Q: What are the target and the starting binder?

A: The target is an Asp23/Gls24 family envelope stress response protein from Marmoricola endophyticus: MAFRVHGVKETGPSYCRHVEGEALRRAVDAAMVPMVASLGGAGVLDAHWLPDRAGEPVVWLRVRTEIQRVELQAQAWLLPQVQVLLTRLSVPYAVIARLRLEVTSVEAEDDLLNG

The starting design is a 93-residue minibinder: MSGREKREKLKEIFRRNPEGLERAMRLIDRLEAEGGEEFDELVERLIESVAAEVKDPEEKKLLAKIRTHPYFEHPDRAGFLLVRLAEEAAAEQ

Predicted starting complex, target first:
């Protein structure tokens, strides 16, 4: 599926669909560092970008405990804060508007491994 | 073996198979750039990238456990874990 922002492809530097996907990925990757720094007070240890089952963008935030995960997942301010950070890095509005946020924990990862 | 020890073991499995790790990293890069994968498909493909080189029965059991997620309310957590472990293994090489 073609990713369209503003409906017109530029002809100058010969961009293609793959190049647009790489530019988006670079912008989101660049946002992960300041996102972790901004959210460290809430317990965030790590952040990552991963699409969901429909291919829509999901930002994953990682905390240490399940108690922290539940508390953070419930915070109404969290998604807007993530969206602001992505906006600052020129992530297209159409992507940001569809963005979902997921929180996981080291404890949950351990539970998956231990069974 | 603790969950932390199992995570380090998984990273070692990736590092022992550099060709498989390279394939996993290309899959992760494509997924992050384009999307389109479901959780179960992501987990299966990441495991397949290294599984042919794994002969230890205990390591095979660990990989098989990851493929069988017990909690559907969090279907993407195993995929996220594997993506992160593959990236860490690649960075540590």
């Amino acid at each position: 599926m073609a990713f369209r922002v503003h409906g017109v492809k530029e002809t100058g530097p010969s961009y293609c669909r793959h190049v647009e996907g790489e530019a988006l990925r670079r912008a989101v990757d660049a946002a992960m560092v300041p996102m972790v720094a901004s959210l460290g007070g809430a317990g965030v240890l790590d952040a990552h970008w991963l699409p969901d089952r429909a291919g829509e963008p999901v930002v994953w935030l990682r905390v240490r405990t399940e108690i922290q995960r539940v508390e953070l997942q419930a915070q109404a301010w969290l998604l807007p804060q993530v969206q602001v950070l992505l906006t600052r890095l020129s992530v297209p509005y159409a992507v940001i508007a569809r963005l979902r946020l997921e929180v996981t924990s080291v404890e949950a990862e351990d539970d998956l491994l231990n069974g | 073996m603790s969950g932390r020890e199992k995570r380090e073991k998984l990273k070692e499995i990736f590092r022992r198979n550099p060709e498989g790790l390279e394939r996993a990293m290309r899959l992760i890069d494509r997924l992050e750039a384009e999307g389109g994968e479901e959780f179960d498909e992501l987990v299966e493909r990441l495991i397949e990238s290294v599984a042919a080189e794994v002969k230890d029965p205990e390591e095979k059991k660990l990989l098989a456990k990851i493929r069988t997620h017990p909690y559907f309310e969090h279907p993407d957590r195993a995929g996220f874990l594997l993506v992160r472990l593959a990236e860490e293994a690649a960075a540590e090489q």

Q: What does the site look like?

A: The target's strands present His48, Trp49, Leu50, Trp60 and Arg62, with Arg53 in a nearby loop. One helical stretch supplies Arg25 and Asp29, another Glu109, Asp110, Leu112 and Leu113. All structures and binding outcomes here are computed predictions, not measurements.

Q: What does G3Q do in the binder's first helix?

A: It is expected to hurt. Neither version docks in a reliable position, so contacts cannot explain why. The start remains the working design.

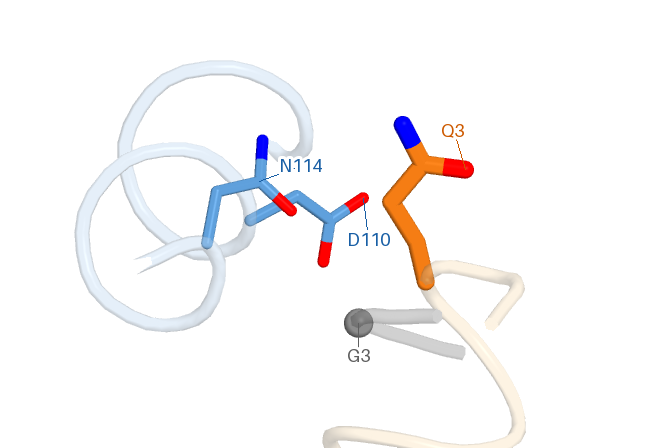
G3Q near target Asp110 and Asn114, with the old side chain gray, the new orange and target residues blue. In every panel, a dashed line is a polar contact in that particular model; the discussion ignores those that don't recur across predictions.

Q: And K6E with E32K?

A: They are predicted to improve binding greatly, and both are kept. A defined pose emerges: binder Glu6, in helix 1, rests against target Leu113, while Lys32, in helix 2, lies against target Arg25 and Trp49 and forms a salt bridge with target Asp29. Lysine plausibly suits an aspartate that glutamate would repel, though this round cannot divide the credit.

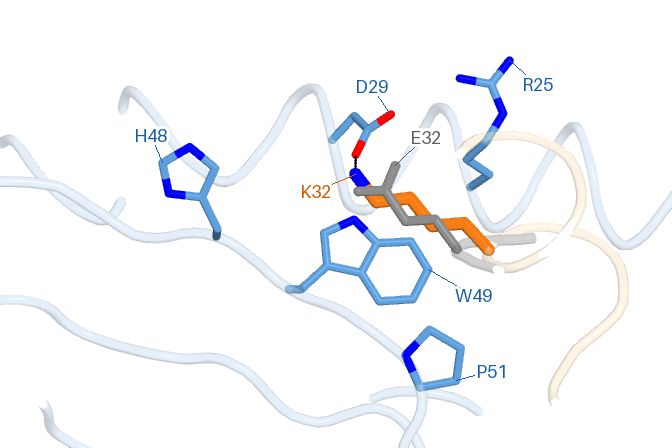
E32K with target Arg25, Asp29 and Trp49.

Q: What about D29V, A33G, Y71P and E87H?

A: They are predicted to be tolerated, without gain, and are left out. Binder Val29 loses a salt bridge to target Arg25 but escapes repulsion from target Asp29. Gly33 gives up most of alanine's packing on target Gly21 and Glu22, while His87 settles against target His48. Gains and losses may cancel.

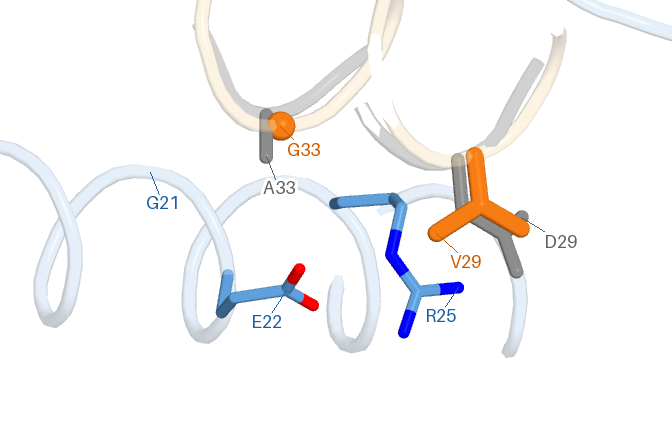
A33G and D29V with target Gly21, Glu22 and Arg25.

Q: How do M1L and E6L fare?

A: They are expected to reduce affinity and are dropped. The binder's first residue only grazes target Asn114 either way, and Leu6 makes less contact with target Leu113 than glutamate does. Adding hydrophobicity does not guarantee packing.

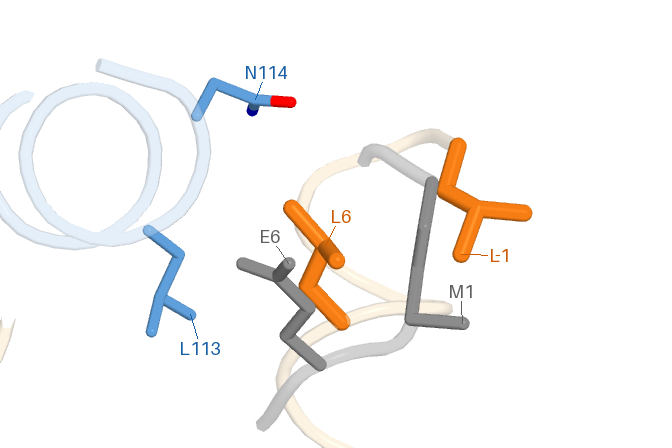
E6L and M1L with target Leu113 and Asn114.

Q: What happens with D29N?

A: It is expected to help and joins the working design. The binder's aspartate pairs with target Arg25 but sits close to the target's own Asp29. Asparagine holds Arg25 through a hydrogen bond instead, probably benefiting from shedding the charge, although binder Glu87 now approaches that same target aspartate.

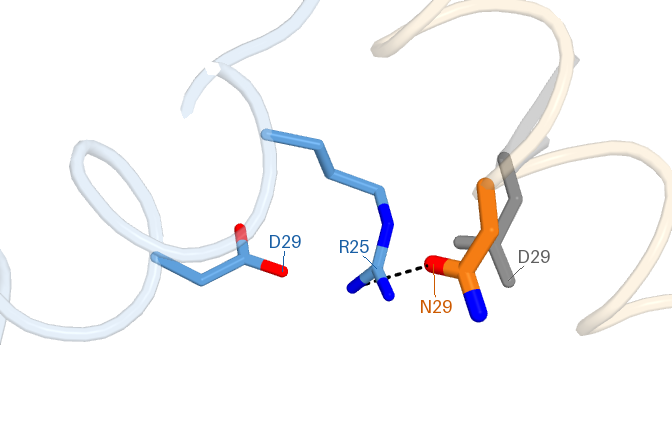
D29N with target Arg25 and Asp29.

Q: And D40E with E87R?

A: The pair is predicted to impair binding severely and is discarded. In helix 3, Glu40 keeps the salt bridge to target Arg53 but loses aspartate's packing. Arg87 merely brushes target Ala47 and His48, and binder Arg7 loses its bridge to target Glu109. Either change could be responsible.

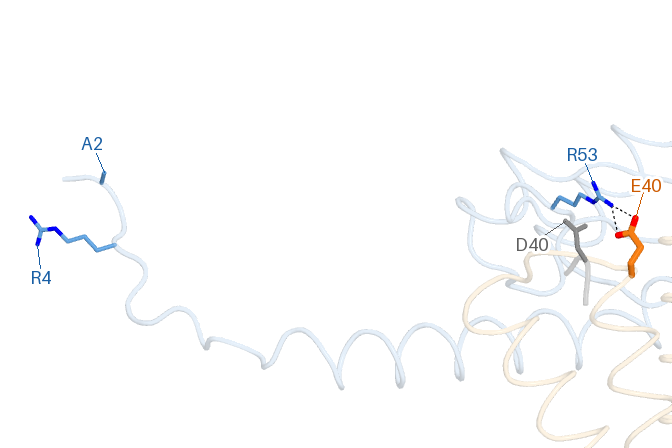
D40E with target Arg53.

Q: What does H69L do in helix 4?

A: It is expected to enhance affinity and is kept. Histidine only skims target Leu112 and Gly115, whereas leucine packs against Leu112. That hydrophobic match appears to outweigh binder Tyr71 and Phe72 losing contact with the same target leucine.

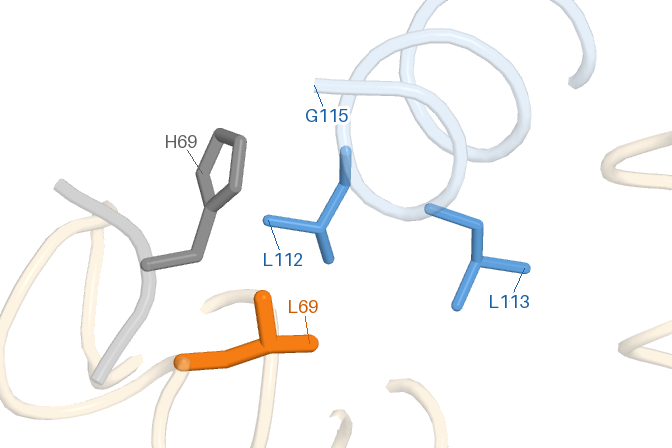
H69L with target Leu112, Leu113 and Gly115.

Q: What about G3Y and G36D?

A: They are expected to hurt and are not adopted. Tyr3 leans on target Asp110, but glycine's backbone hydrogen bond to target Asn114 disappears, as does packing by binder Glu6 and Arg7. The loop's Asp36 finds no lasting partner. The bulky ring may displace helix 1.

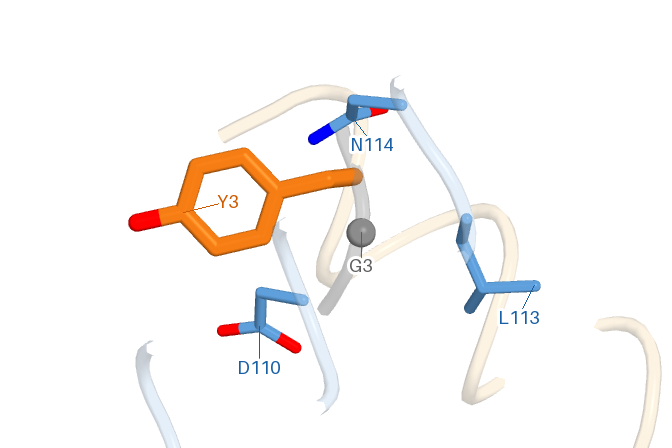
G3Y with target Asp110, Leu113 and Asn114.

Q: And N29A, K65E, E73M and R84K?

A: This set is predicted to be highly damaging and is dropped. Ala29 cannot hydrogen-bond to target Arg25, Glu65 lets go of target Leu113, and Met73 leaves target Leu112. In helix 5, Lys84 stays positive yet loses arginine's salt bridge to target Glu109. No single loss can be blamed.

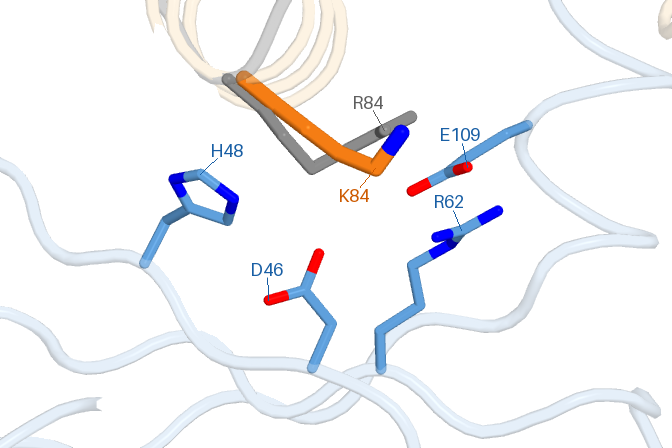
R84K with target His48, Arg62 and Glu109.

Q: How does L69I compare?

A: It is predicted to be tolerated, with no advantage, so leucine stays. Isoleucine also packs against target Leu112, suggesting that either aliphatic shape fits.

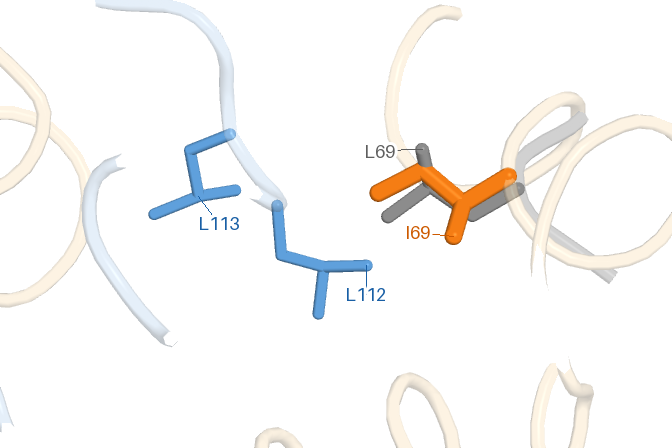
L69I with target Leu112 and Leu113.

Q: What about D76I, R77M, A78I and R84Y in helix 5?

A: They are expected to reduce affinity sharply and are discarded. Ile76 and Met77 still touch target Trp60, but Ile78 has no stable partner. Tyr84 lies against target Asp46 and Arg62, abandoning His48 and Glu109, and binder Arg7 loses packing too. Weaker contact with the target's Glu109 helix may contribute.

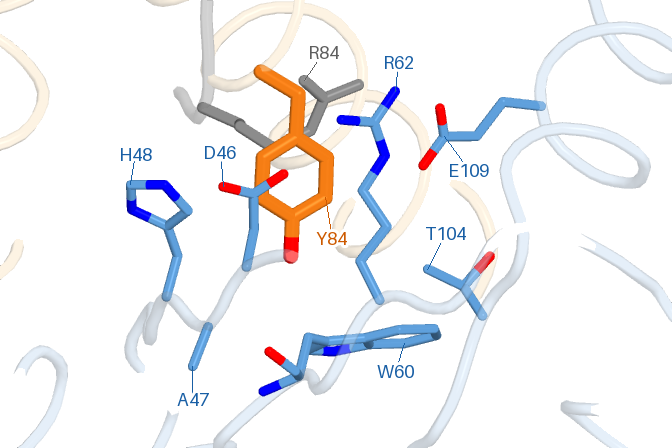
R84Y with target Asp46, His48, Arg62 and Glu109.

Q: And E59D with D76E?

A: Predicted binding is essentially unchanged, so neither is kept. Binder position 59 makes no lasting contact. Glu76 reaches a salt bridge with target Arg100 but also nears target Glu102, so attraction and repulsion may offset each other.

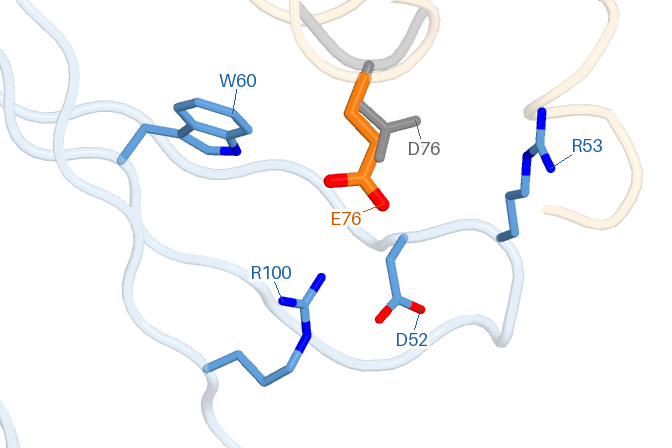
D76E with target Trp60 and Arg100.

Q: What does K32A do?

A: It is predicted to impair binding greatly, so lysine stays. Alanine still touches target Arg25 but loses both the packing on Trp49 and the salt bridge to target Asp29. As a lone change, it suggests that lysine's reach and charge anchor this region.

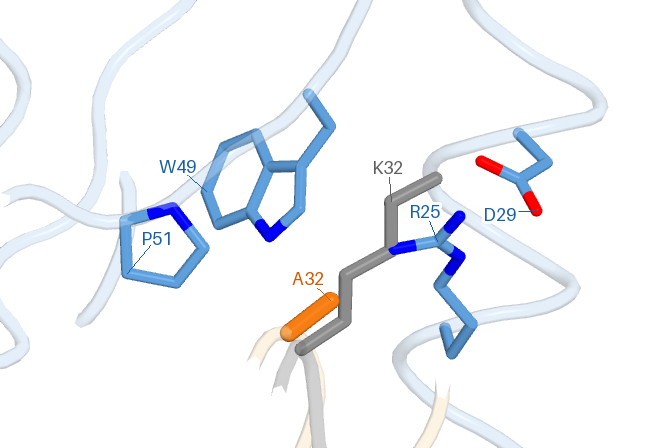
K32A with target Arg25, Asp29 and Trp49.

Q: What about L31R, L42K, L69F and V83W?

A: They are expected to hurt badly and are dropped. The original residues touch target Pro51, Leu50 and Leu112; afterwards, no reliable pose remains. New charges and larger rings could disrupt these nonpolar contacts or the binder's own fold.

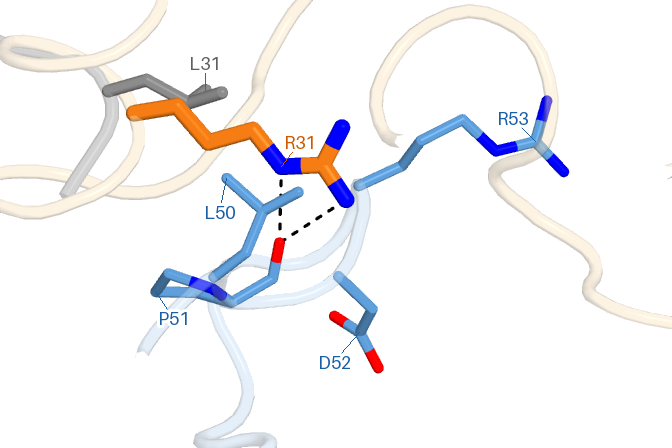
L31R with target Leu50, Pro51 and Arg53.

Q: And F39K in helix 3?

A: It is predicted to be neutral and is not adopted. Phenylalanine lies against target Arg53, while lysine shifts to Pro51 and Asp52, apparently an even trade.

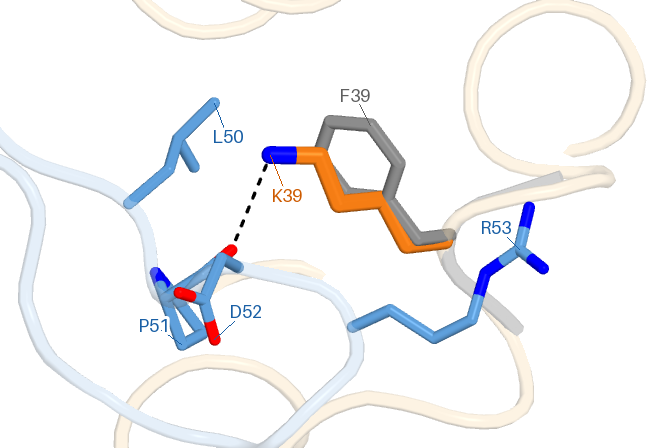
F39K with target Pro51, Asp52 and Arg53.

Q: How do D40Q, L42F, L69I and R84W fare?

A: Together they are predicted to be tolerated, without improvement, and are left out. Binder positions 40, 42 and 69 lose their contacts, including the bridge to target Arg53. Trp84, however, spreads across target His48, Trp60, Thr104 and Glu109, and binder Glu88 pairs with target Arg62, which may compensate.

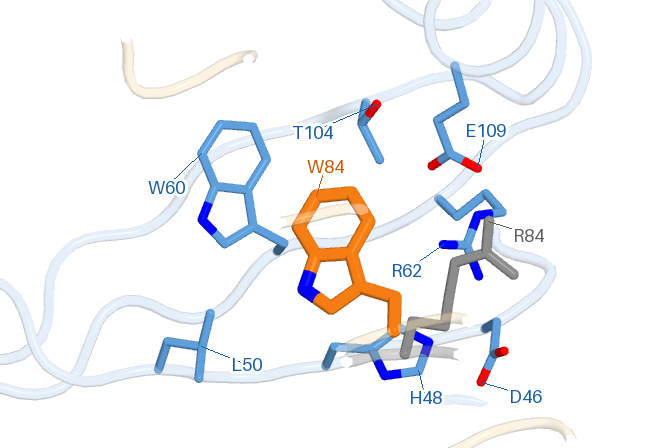
R84W with target His48, Trp60, Thr104 and Glu109.

Q: What about R84L?

A: It is expected to reduce affinity, so arginine stays. Leucine still packs against target His48 and Arg62 and removes the repulsion from Arg62, but loses Glu109. Binder Arg7 and Asn29 also lose contacts. New salt bridges elsewhere seem insufficient, suggesting that reaching Glu109 matters.

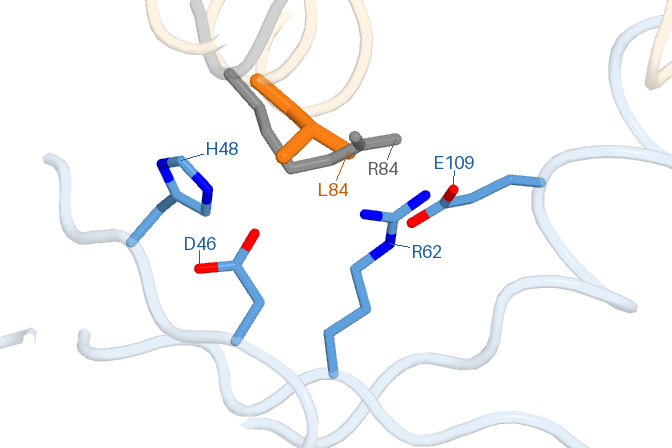
R84L with target His48, Arg62 and Glu109.

Q: And E34D, P70V, D76E and G79A?

A: The combination is predicted to be advantageous and is kept. Asp34 loses a hydrogen bond to target His18, Val70 has no lasting contact, Glu76 bridges to target Arg100 despite acidic neighbors, and Ala79 still only grazes target Leu50. Binder His74 and Arg77 now pack against target Leu112, and Arg77 hydrogen-bonds to the target's Ala108 backbone. Alanine and the removal of proline might reshape the helices favorably, but no change is isolated.

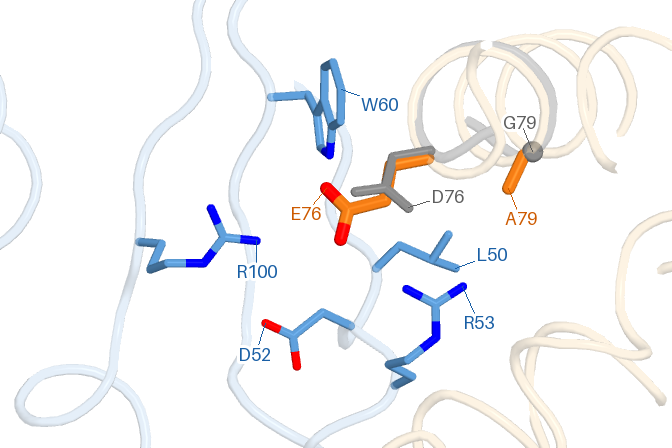
D76E and G79A with target Leu50, Asp52 and Arg100.

Q: What about G36P, K65I, L81A and R84T?

A: They are predicted to be very damaging and are discarded. Pro36 gains packing on target Pro51, but Ile65 loses the hydrogen bond to the target's Leu113 backbone. Ala81 gives up target Glu109 and Leu113, and Thr84 retains only target His48. The shorter side chains probably loosen the grip on that target helix.

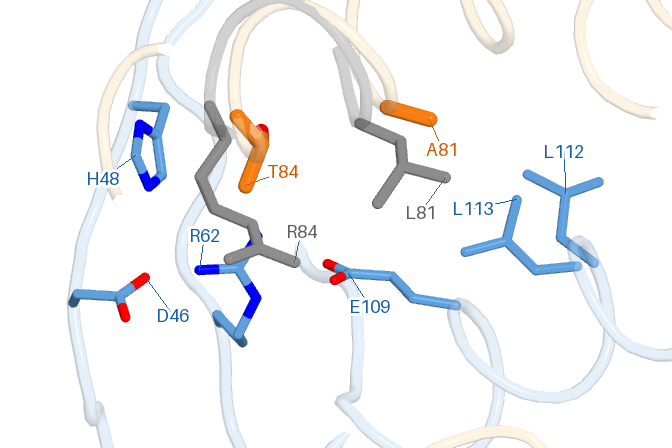
R84T and L81A with target His48, Glu109 and Leu113.

Q: Which design comes out best?

A: The one carrying K6E, D29N, E32K, E34D, H69L, P70V, D76E and G79A has a confident modelled interface and is predicted to bind far better than the start: MSGREEREKLKEIFRRNPEGLERAMRLINRLKADGGEEFDELVERLIESVAAEVKDPEEKKLLAKIRTLVYFEHPERAAFLLVRLAEEAAAEQ

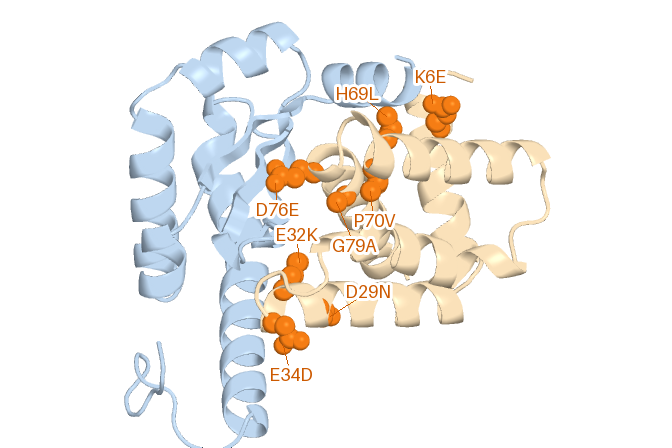
The final complex, with the target pale blue, the binder pale orange and side chains that differ from the start as orange spheres.

Q: What does this target want from a binder?

A: The predictions favor lysine at binder position 32, against target Trp49 and Asp29, and neutral asparagine at 29, bonding to target Arg25. They favor leucine or isoleucine at 69 beside target Leu112, and a side chain at 84 that reaches target Glu109: arginine, or possibly tryptophan.

With less direct evidence, they favor keeping nonpolar Leu31, Leu42 and Val83 around target Leu50, and Arg7, Lys65, Arg77 and Leu81 along the target's Glu109 helix. Position 39 accepts phenylalanine or lysine. They argue against shortening the side chains at 32 or 84, placing an acid at 29, replacing Gly3, and crowding the nonpolar contacts with charges and bulky rings.